Engineer: What surface of the target does the binder cover?

Analyst: It covers a mostly helical face, edged by a strand, of a bacterial RelE/ParE family toxin from a type II toxin-antitoxin system. Hydrophobic side chains lie there among acidic ones. The structures and all effects on binding are a model's predictions, not measurements.

Engineer: The target sequence is: MTYDIHITAAAERDILRASDHIEFVLKNPQAADDLLDEAEAQINTLAEFPNKFKLVDDPVLASWGIHFVIVNGYLAFYIINEETHRVTIVRFLFQKSNWTTILGHGFSLL

The starting binder is: MSEMELFLRRLGVSEEEFLEVLRTAAEENGSEKARAVLEDFAENGPTLAVLKRYMSLFEALVMVRKWKRAQRAAAQ

A model of the two together, with the target as the first chain:
Amino acid sequence: MTYDIHITAAAERDILRASDHIEFVLKNPQAADDLLDEAEAQINTLAEFPNKFKLVDDPVLASWGIHFVIVNGYLAFYIINEETHRVTIVRFLFQKSNWTTILGHGFSLL
Amino acid sequence: MSEMELFLRRLGVSEEEFLEVLRTAAEENGSEKARAVLEDFAENGPTLAVLKRYMSLFEALVMVRKWKRAQRAAAQ
Repeated sequence: MTYDIHITAAAERDILRASDHIEFVLKNPQAADDLLDEAEAQINTLAEFPNKFKLVDDPVLASWGIHFVIVNGYLAFYIINEETHRVTIVRFLFQKSNWTTILGHGFSLL
Repeated sequence: MSEMELFLRRLGVSEEEFLEVLRTAAEENGSEKARAVLEDFAENGPTLAVLKRYMSLFEALVMVRKWKRAQRAAAQ
């Protein structure tokens, strides 16, 4: 069973910001390329193995079905819709960031 | 400025360079998505709405980065 991969606008902006920071602030274009290559590789595995990576440790976010995959010091957060066979990448955040707060605020649908 | 122009400026490529990115992906890497985008751009114009019919902006970002790496290698 192959799942469709959807990347939200927020996650796209997160990835671009991470890549730009590494390339232009840290002045390391090779590491920026490595980040994007690893992001591509890991995200693509979710099409075949959407449950490969565990839920986040935070109990509220986990109850919302949020998984994460590690990408070179960043976390790609995703959810799985079993009915539509879709994986949605919702955010891409530095692992040392306040991602619990960021995800909680962004997932507050109301 | 259009959403497409803002996107391309953020990636550091011109529209002409982005078309070459797509052409390279279609011709050298066999990308059906890139070929479809090029054909649809020719009919409907180079917009984000057209691009998104065939690929995510992440996929486009990766194509641009790979193209830039190839350009740097060829300049040596």

What comes of mutating the binder with L57F+F58L+E59D?

Analyst: It is far superior by the score and becomes the current lead. All three mutations sit in helix 5. F57 gives up a backbone hydrogen bond to target E12 but lies against both E12 and L16. L58 keeps target A39 and E40 while releasing I7 and I15. D59 gains a hydrogen bond to target N44, despite the like charge of E40 nearby. Elsewhere, binder R10 pairs with target E12 and binder V62 meets target L36 and E40, while binder K66 and R69 each lose a salt bridge. The helix may sit better, but no single mutation can take the credit.

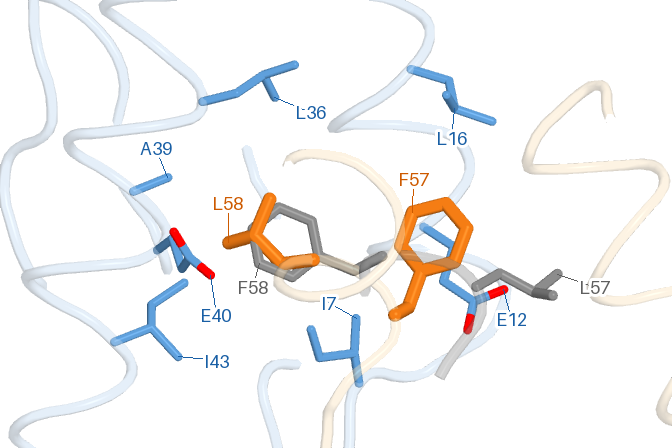
F58L and L57F near target E12, L16, A39 and E40, with old side chains gray, new ones orange and target residues blue. Only one of the repeated predictions is pictured each time, with dashes for its possible hydrogen bonds; the text goes by what most predictions agree on, which may be fewer bonds.

Engineer: How does S56T do?

Analyst: It is level by the score, so the current lead stays. In the loop before helix 5, serine touches target I7. Threonine's extra methyl group suits that hydrophobic strand and also reaches I5, without evident benefit.

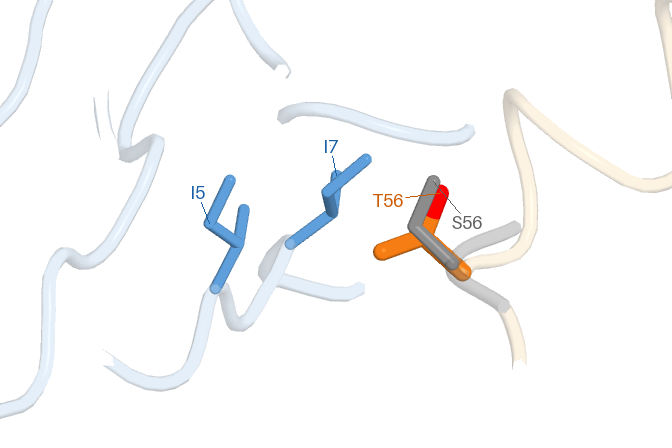
S56T beside target I5 and I7.

Engineer: And N29E?

Analyst: The score is essentially unchanged, and the mutation is dropped. Neither side chain at this helix 2 position holds a lasting contact with the target.

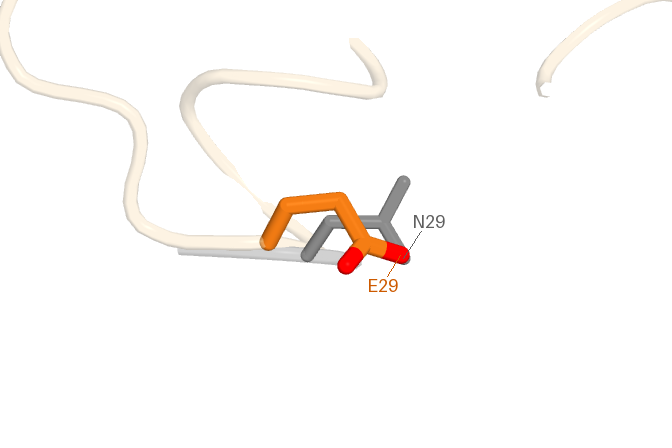
N29E, with no target residue close enough to draw.

Engineer: What about R10Y+L58Y+V62Y?

Analyst: That is far inferior by the score. The model cannot place the binder reliably, so the new contacts are unknown. In the current lead, R10 in helix 1 pairs with target E12, while L58 and V62 cover target L36, A39 and E40. Lost charge or added bulk could be responsible.

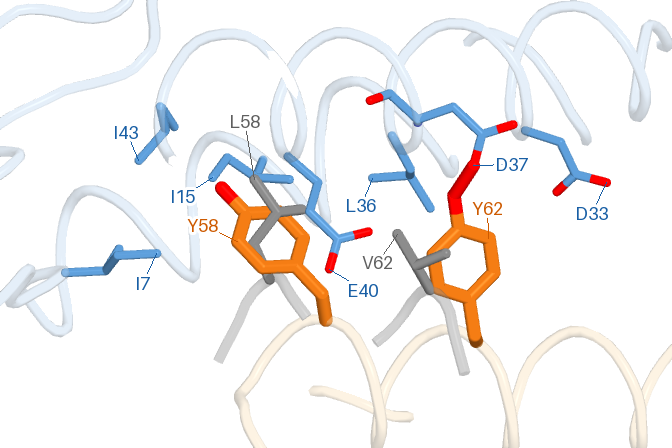
L58Y and V62Y near target I7, I15, L36 and E40.

Engineer: What happens with R10Y+K33Y+R69Y?

Analyst: Again the result is far inferior by the score, with no dependable placement. Binder K33, in helix 3, only grazes target N44, but R10 and R69 form salt bridges with target E12 and D33. Removing three positive charges plausibly suits this acidic face poorly, though their effects cannot be separated.

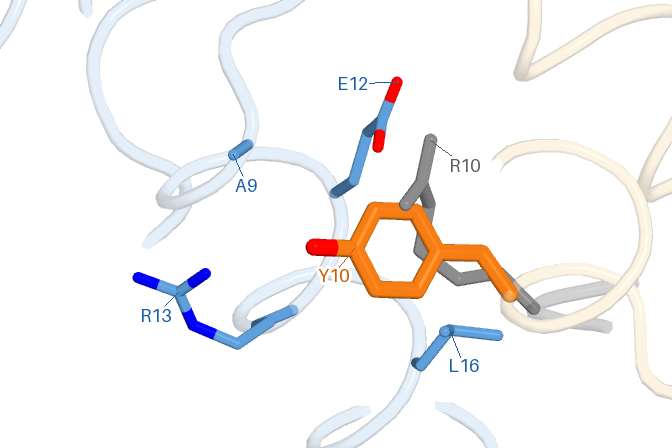
R10Y near target E12, R13 and L16.

Engineer: Where does E3D+S56T land?

Analyst: It roughly ties with the current lead and is not kept. Position 3 in helix 1 stays clear of the target with either acid, and T56 again adds target I5 to its contact with I7.

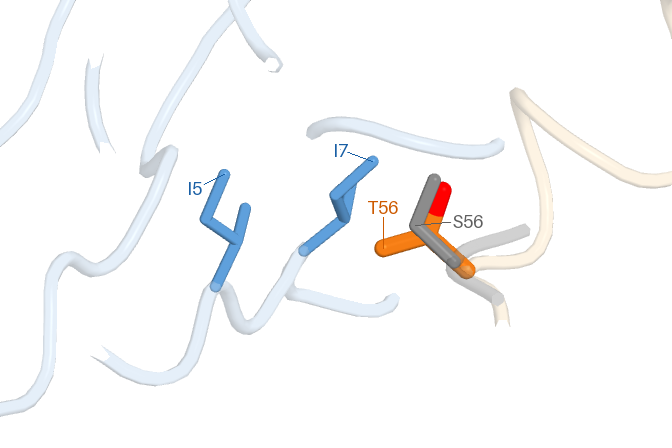
S56T next to target I5 and I7.

Engineer: How about L58F+L61V?

Analyst: By the score it is far inferior, and the binding arrangement becomes uncertain. L58 rests against target A39 and E40, and L61 bridges target L16 and L36. The starting binder accommodates F58, so I suspect valine is too short for that bridge, but the trial doesn't isolate it.

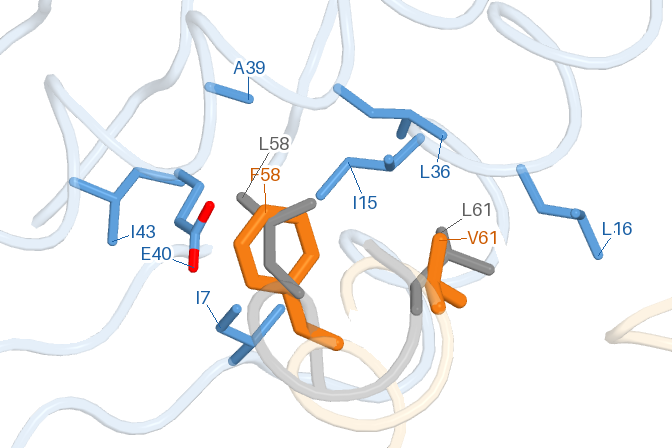
L58F and L61V near target L16, L36, A39 and E40.

Engineer: What does V62I do?

Analyst: It is inferior by the score. Valine touches target L36 and E40, whereas isoleucine keeps only L36, and binder D59 loses its hydrogen bond to target N44. One extra carbon may be enough to nudge the helix out of a close fit.

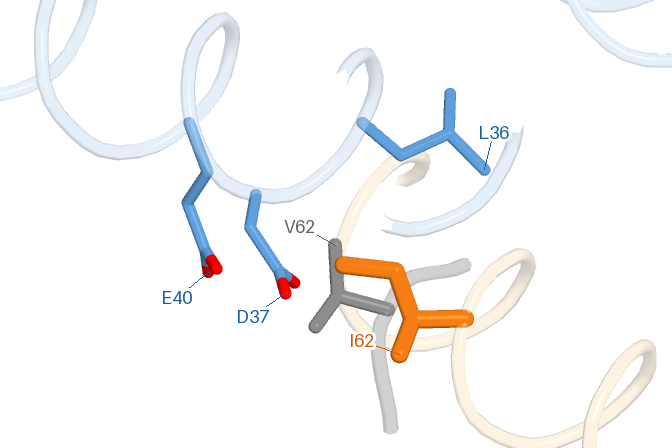
V62I beside target L36, D37 and E40.

Engineer: And S56W?

Analyst: This one is far inferior by the score. Tryptophan contacts target I5 in place of I7. Binder D59 loses target N44, V62 loses target E40, and R65 loses target D33. New contacts appear, including salt bridges from binder R65 and R69 to target D20 and E23, but do not compensate. Since serine and threonine both fit, the large ring probably disturbs the neighboring helix.

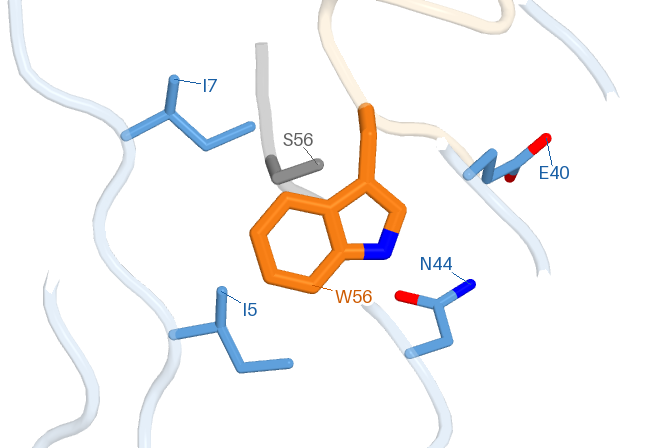
S56W near target I5, I7, E40 and N44.

Engineer: What is the result for L61Q?

Analyst: The score marks it as far inferior, and the model finds no convincing complex. Leucine lies against target L16 and L36. A polar amide there would probably shed water without finding hydrogen-bond partners in return.

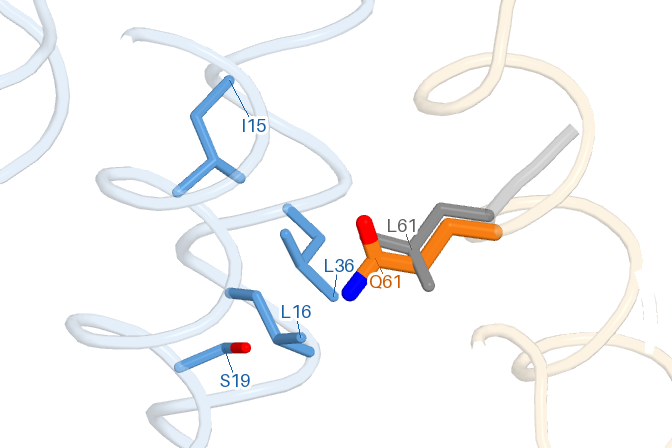
L61Q among target I15, L16, S19 and L36.

Engineer: How does R10N+F57H+L61F fare?

Analyst: It is inferior by the score, and the binder shifts. N10 loses the salt bridge to target E12. H57 hydrogen-bonds to E12 but leaves target L16, and F61 moves from target L16 and L36 to E12 and I15. Binder R65 loses both salt bridges, although binder K66 gains one with target D37. The blame cannot be assigned to one mutation.

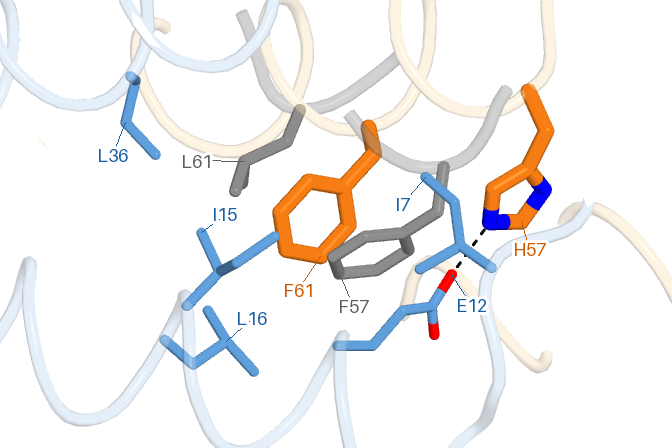
L61F and F57H near target E12, I15, L16 and L36.

Engineer: What about F57V+L58K?

Analyst: The pair is far inferior by the score, with no trustworthy binding position. Valine offers less surface than F57 lays against target E12 and L16. Lysine might seem to suit target E40, but it puts a charge where leucine fits against target A39. Either could hurt.

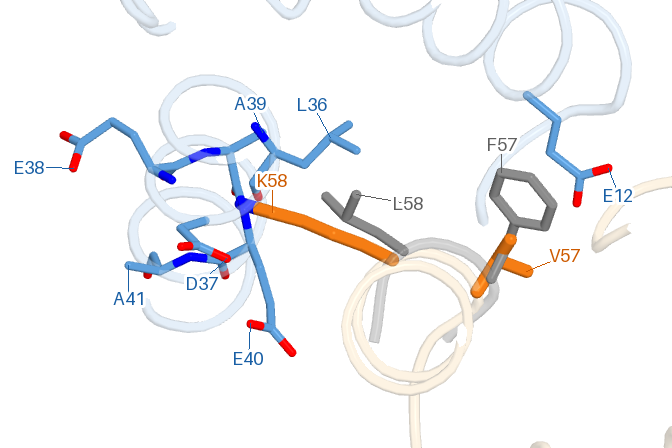
L58K and F57V, laid onto the earlier design's pose, near target E12, L36, A39 and E40.

Engineer: And D59R+V62L?

Analyst: It comes out far inferior by the score, and the placement is unresolved. Arginine would relieve the like-charge pairing with target E40, but it replaces the aspartate that bonds to target N44. Leucine also enlarges position 62 beside target L36 and E40, where isoleucine already costs something, so the charge reversal cannot be judged alone.

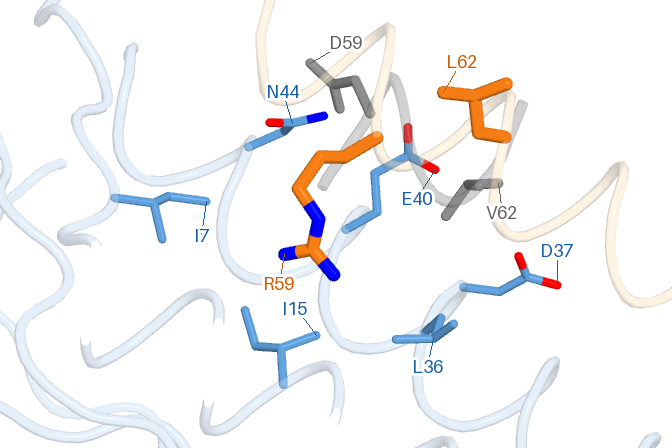
D59R and V62L, laid onto the earlier design's pose, near target L36, E40 and N44.

Engineer: What does R10Y do by itself?

Analyst: Alone it is far inferior by the score, with no reliable docking, so it could account for both earlier tyrosine combinations. The salt bridge to target E12 is forfeited. Yet the variant carrying N10 still docks without it, so tyrosine's bulk may matter too.

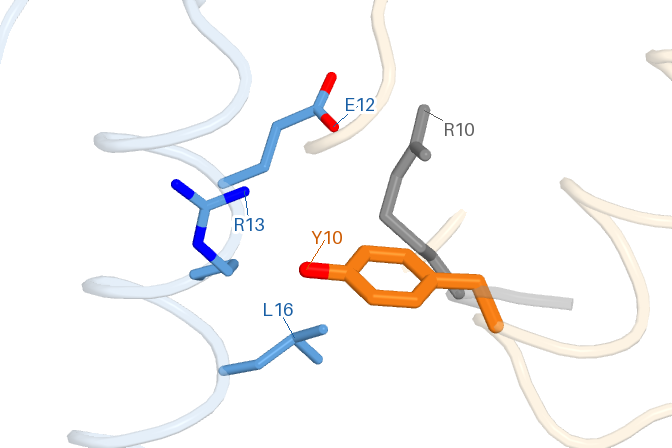
R10Y beside target E12, R13 and L16.

Engineer: How does L8A turn out?

Analyst: It is superior by the score and becomes the current lead. Neither leucine nor alanine at this helix 1 position touches the target consistently, so the contacts don't explain the gain. An effect on the binder's own fold is possible.

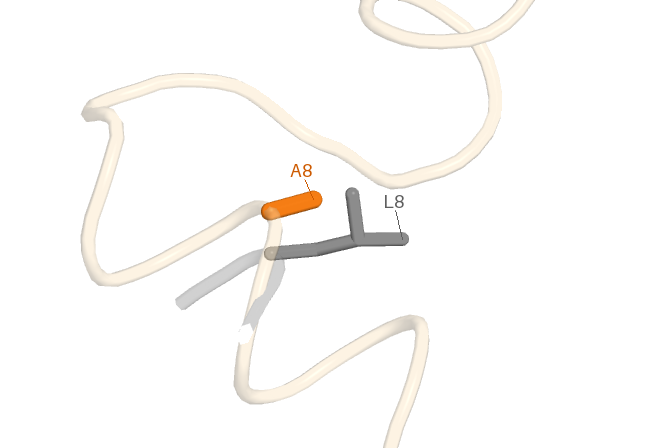
L8A, with no target residue near enough to show.

Engineer: What comes of F57M+L58K?

Analyst: Against the current lead it is far inferior by the score, and the model cannot settle on a complex. Flexible methionine replaces the ring against target E12 and L16, and lysine again replaces the leucine against target A39 and E40. The shared L58K is a suspect, but it is not tested alone.

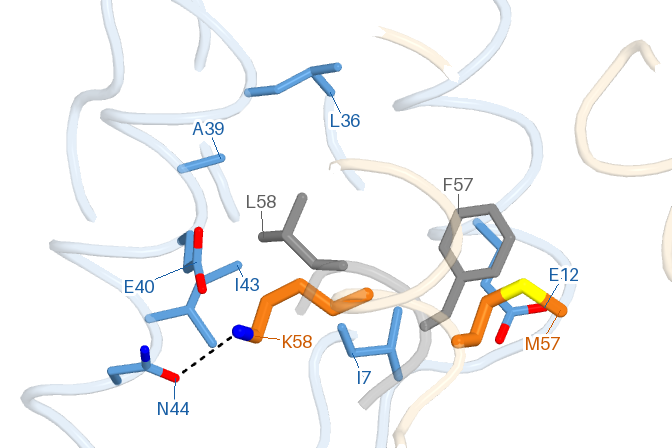
L58K and F57M near target E12, A39, E40 and I43.

Engineer: And F57H on its own?

Analyst: That is far inferior by the score. Histidine hydrogen-bonds to target E12 but loses phenylalanine's packing against E12 and L16. The binder shifts: L58 trades target A39 for I43, L61 leaves target L36, and R65 loses target D33. Hydrophobic coverage seems to matter more here than a hydrogen bond.

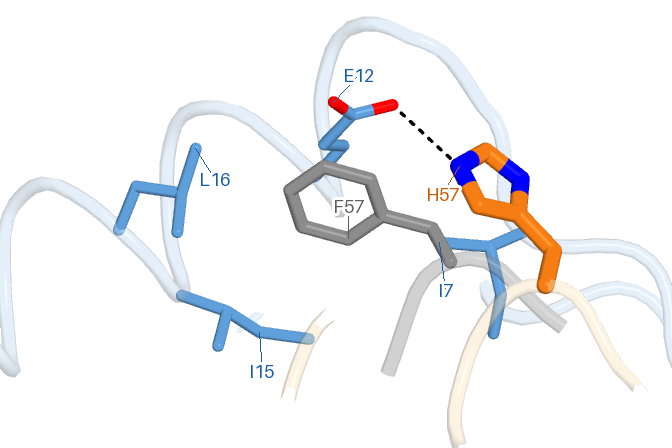
F57H near target I7, E12, I15 and L16.

Engineer: What about A42R+S56T?

Analyst: It is superior by the score and takes over as the current lead. T56 touches target I5 and I7, where serine reaches only I7. Position 42 in helix 3 has no persistent target contact before or after. S56T makes no difference on the earlier lead, so arginine may help, perhaps through long-range attraction to the acidic face, but no trial isolates it.

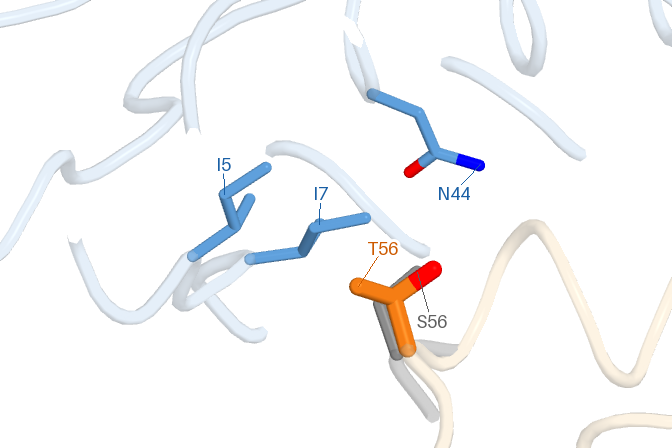
S56T near target I5, I7 and N44.

Engineer: Which design is best overall?

Analyst: The one carrying L8A+A42R+S56T+L57F+F58L+E59D. It is far superior to the start by the score, and its interface is predicted with confidence.

Its sequence is: MSEMELFARRLGVSEEEFLEVLRTAAEENGSEKARAVLEDFRENGPTLAVLKRYMTFLDALVMVRKWKRAQRAAAQ

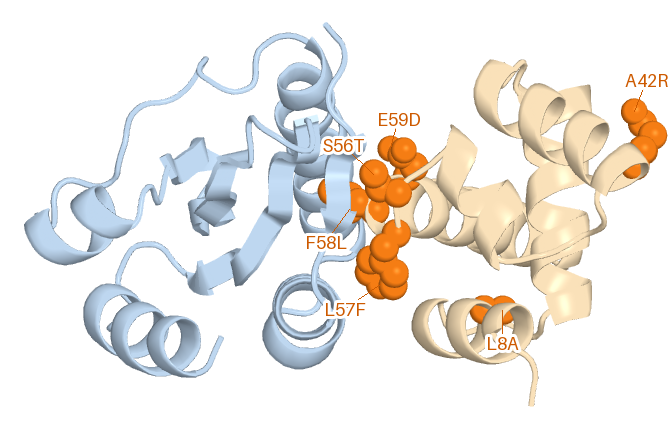
The whole final complex, with the target pale blue, the binder pale orange and side chains that differ from the start as orange spheres.

Engineer: So what does this target want from a binder?

Analyst: The predictions favor a closely fitted hydrophobic stripe on helix 5: aromatic F57 against target E12 and L16, L58 against target A39 and E40, L61 bridging target L16 and L36, and compact V62 against target L36 and E40. Beside it, they favor a small residue at binder position 56 facing the target strand, and they retain D59 bonded to target N44.

Around that stripe, the favored design uses arginines: R10 for target E12, R65 for target E23 and D33, and R69 for target D33. Only R10 is mutated alone, so the others' importance is inferred from contacts. Binder A8 and R42 accompany gains without direct contacts.

The predictions argue against polar replacements at binder positions 57 and 61, extra bulk at 56 and 62, tyrosine at 10 and, less certainly, lysine at 58. A new hydrogen bond or salt bridge is not expected to repay disturbing the hydrophobic fit.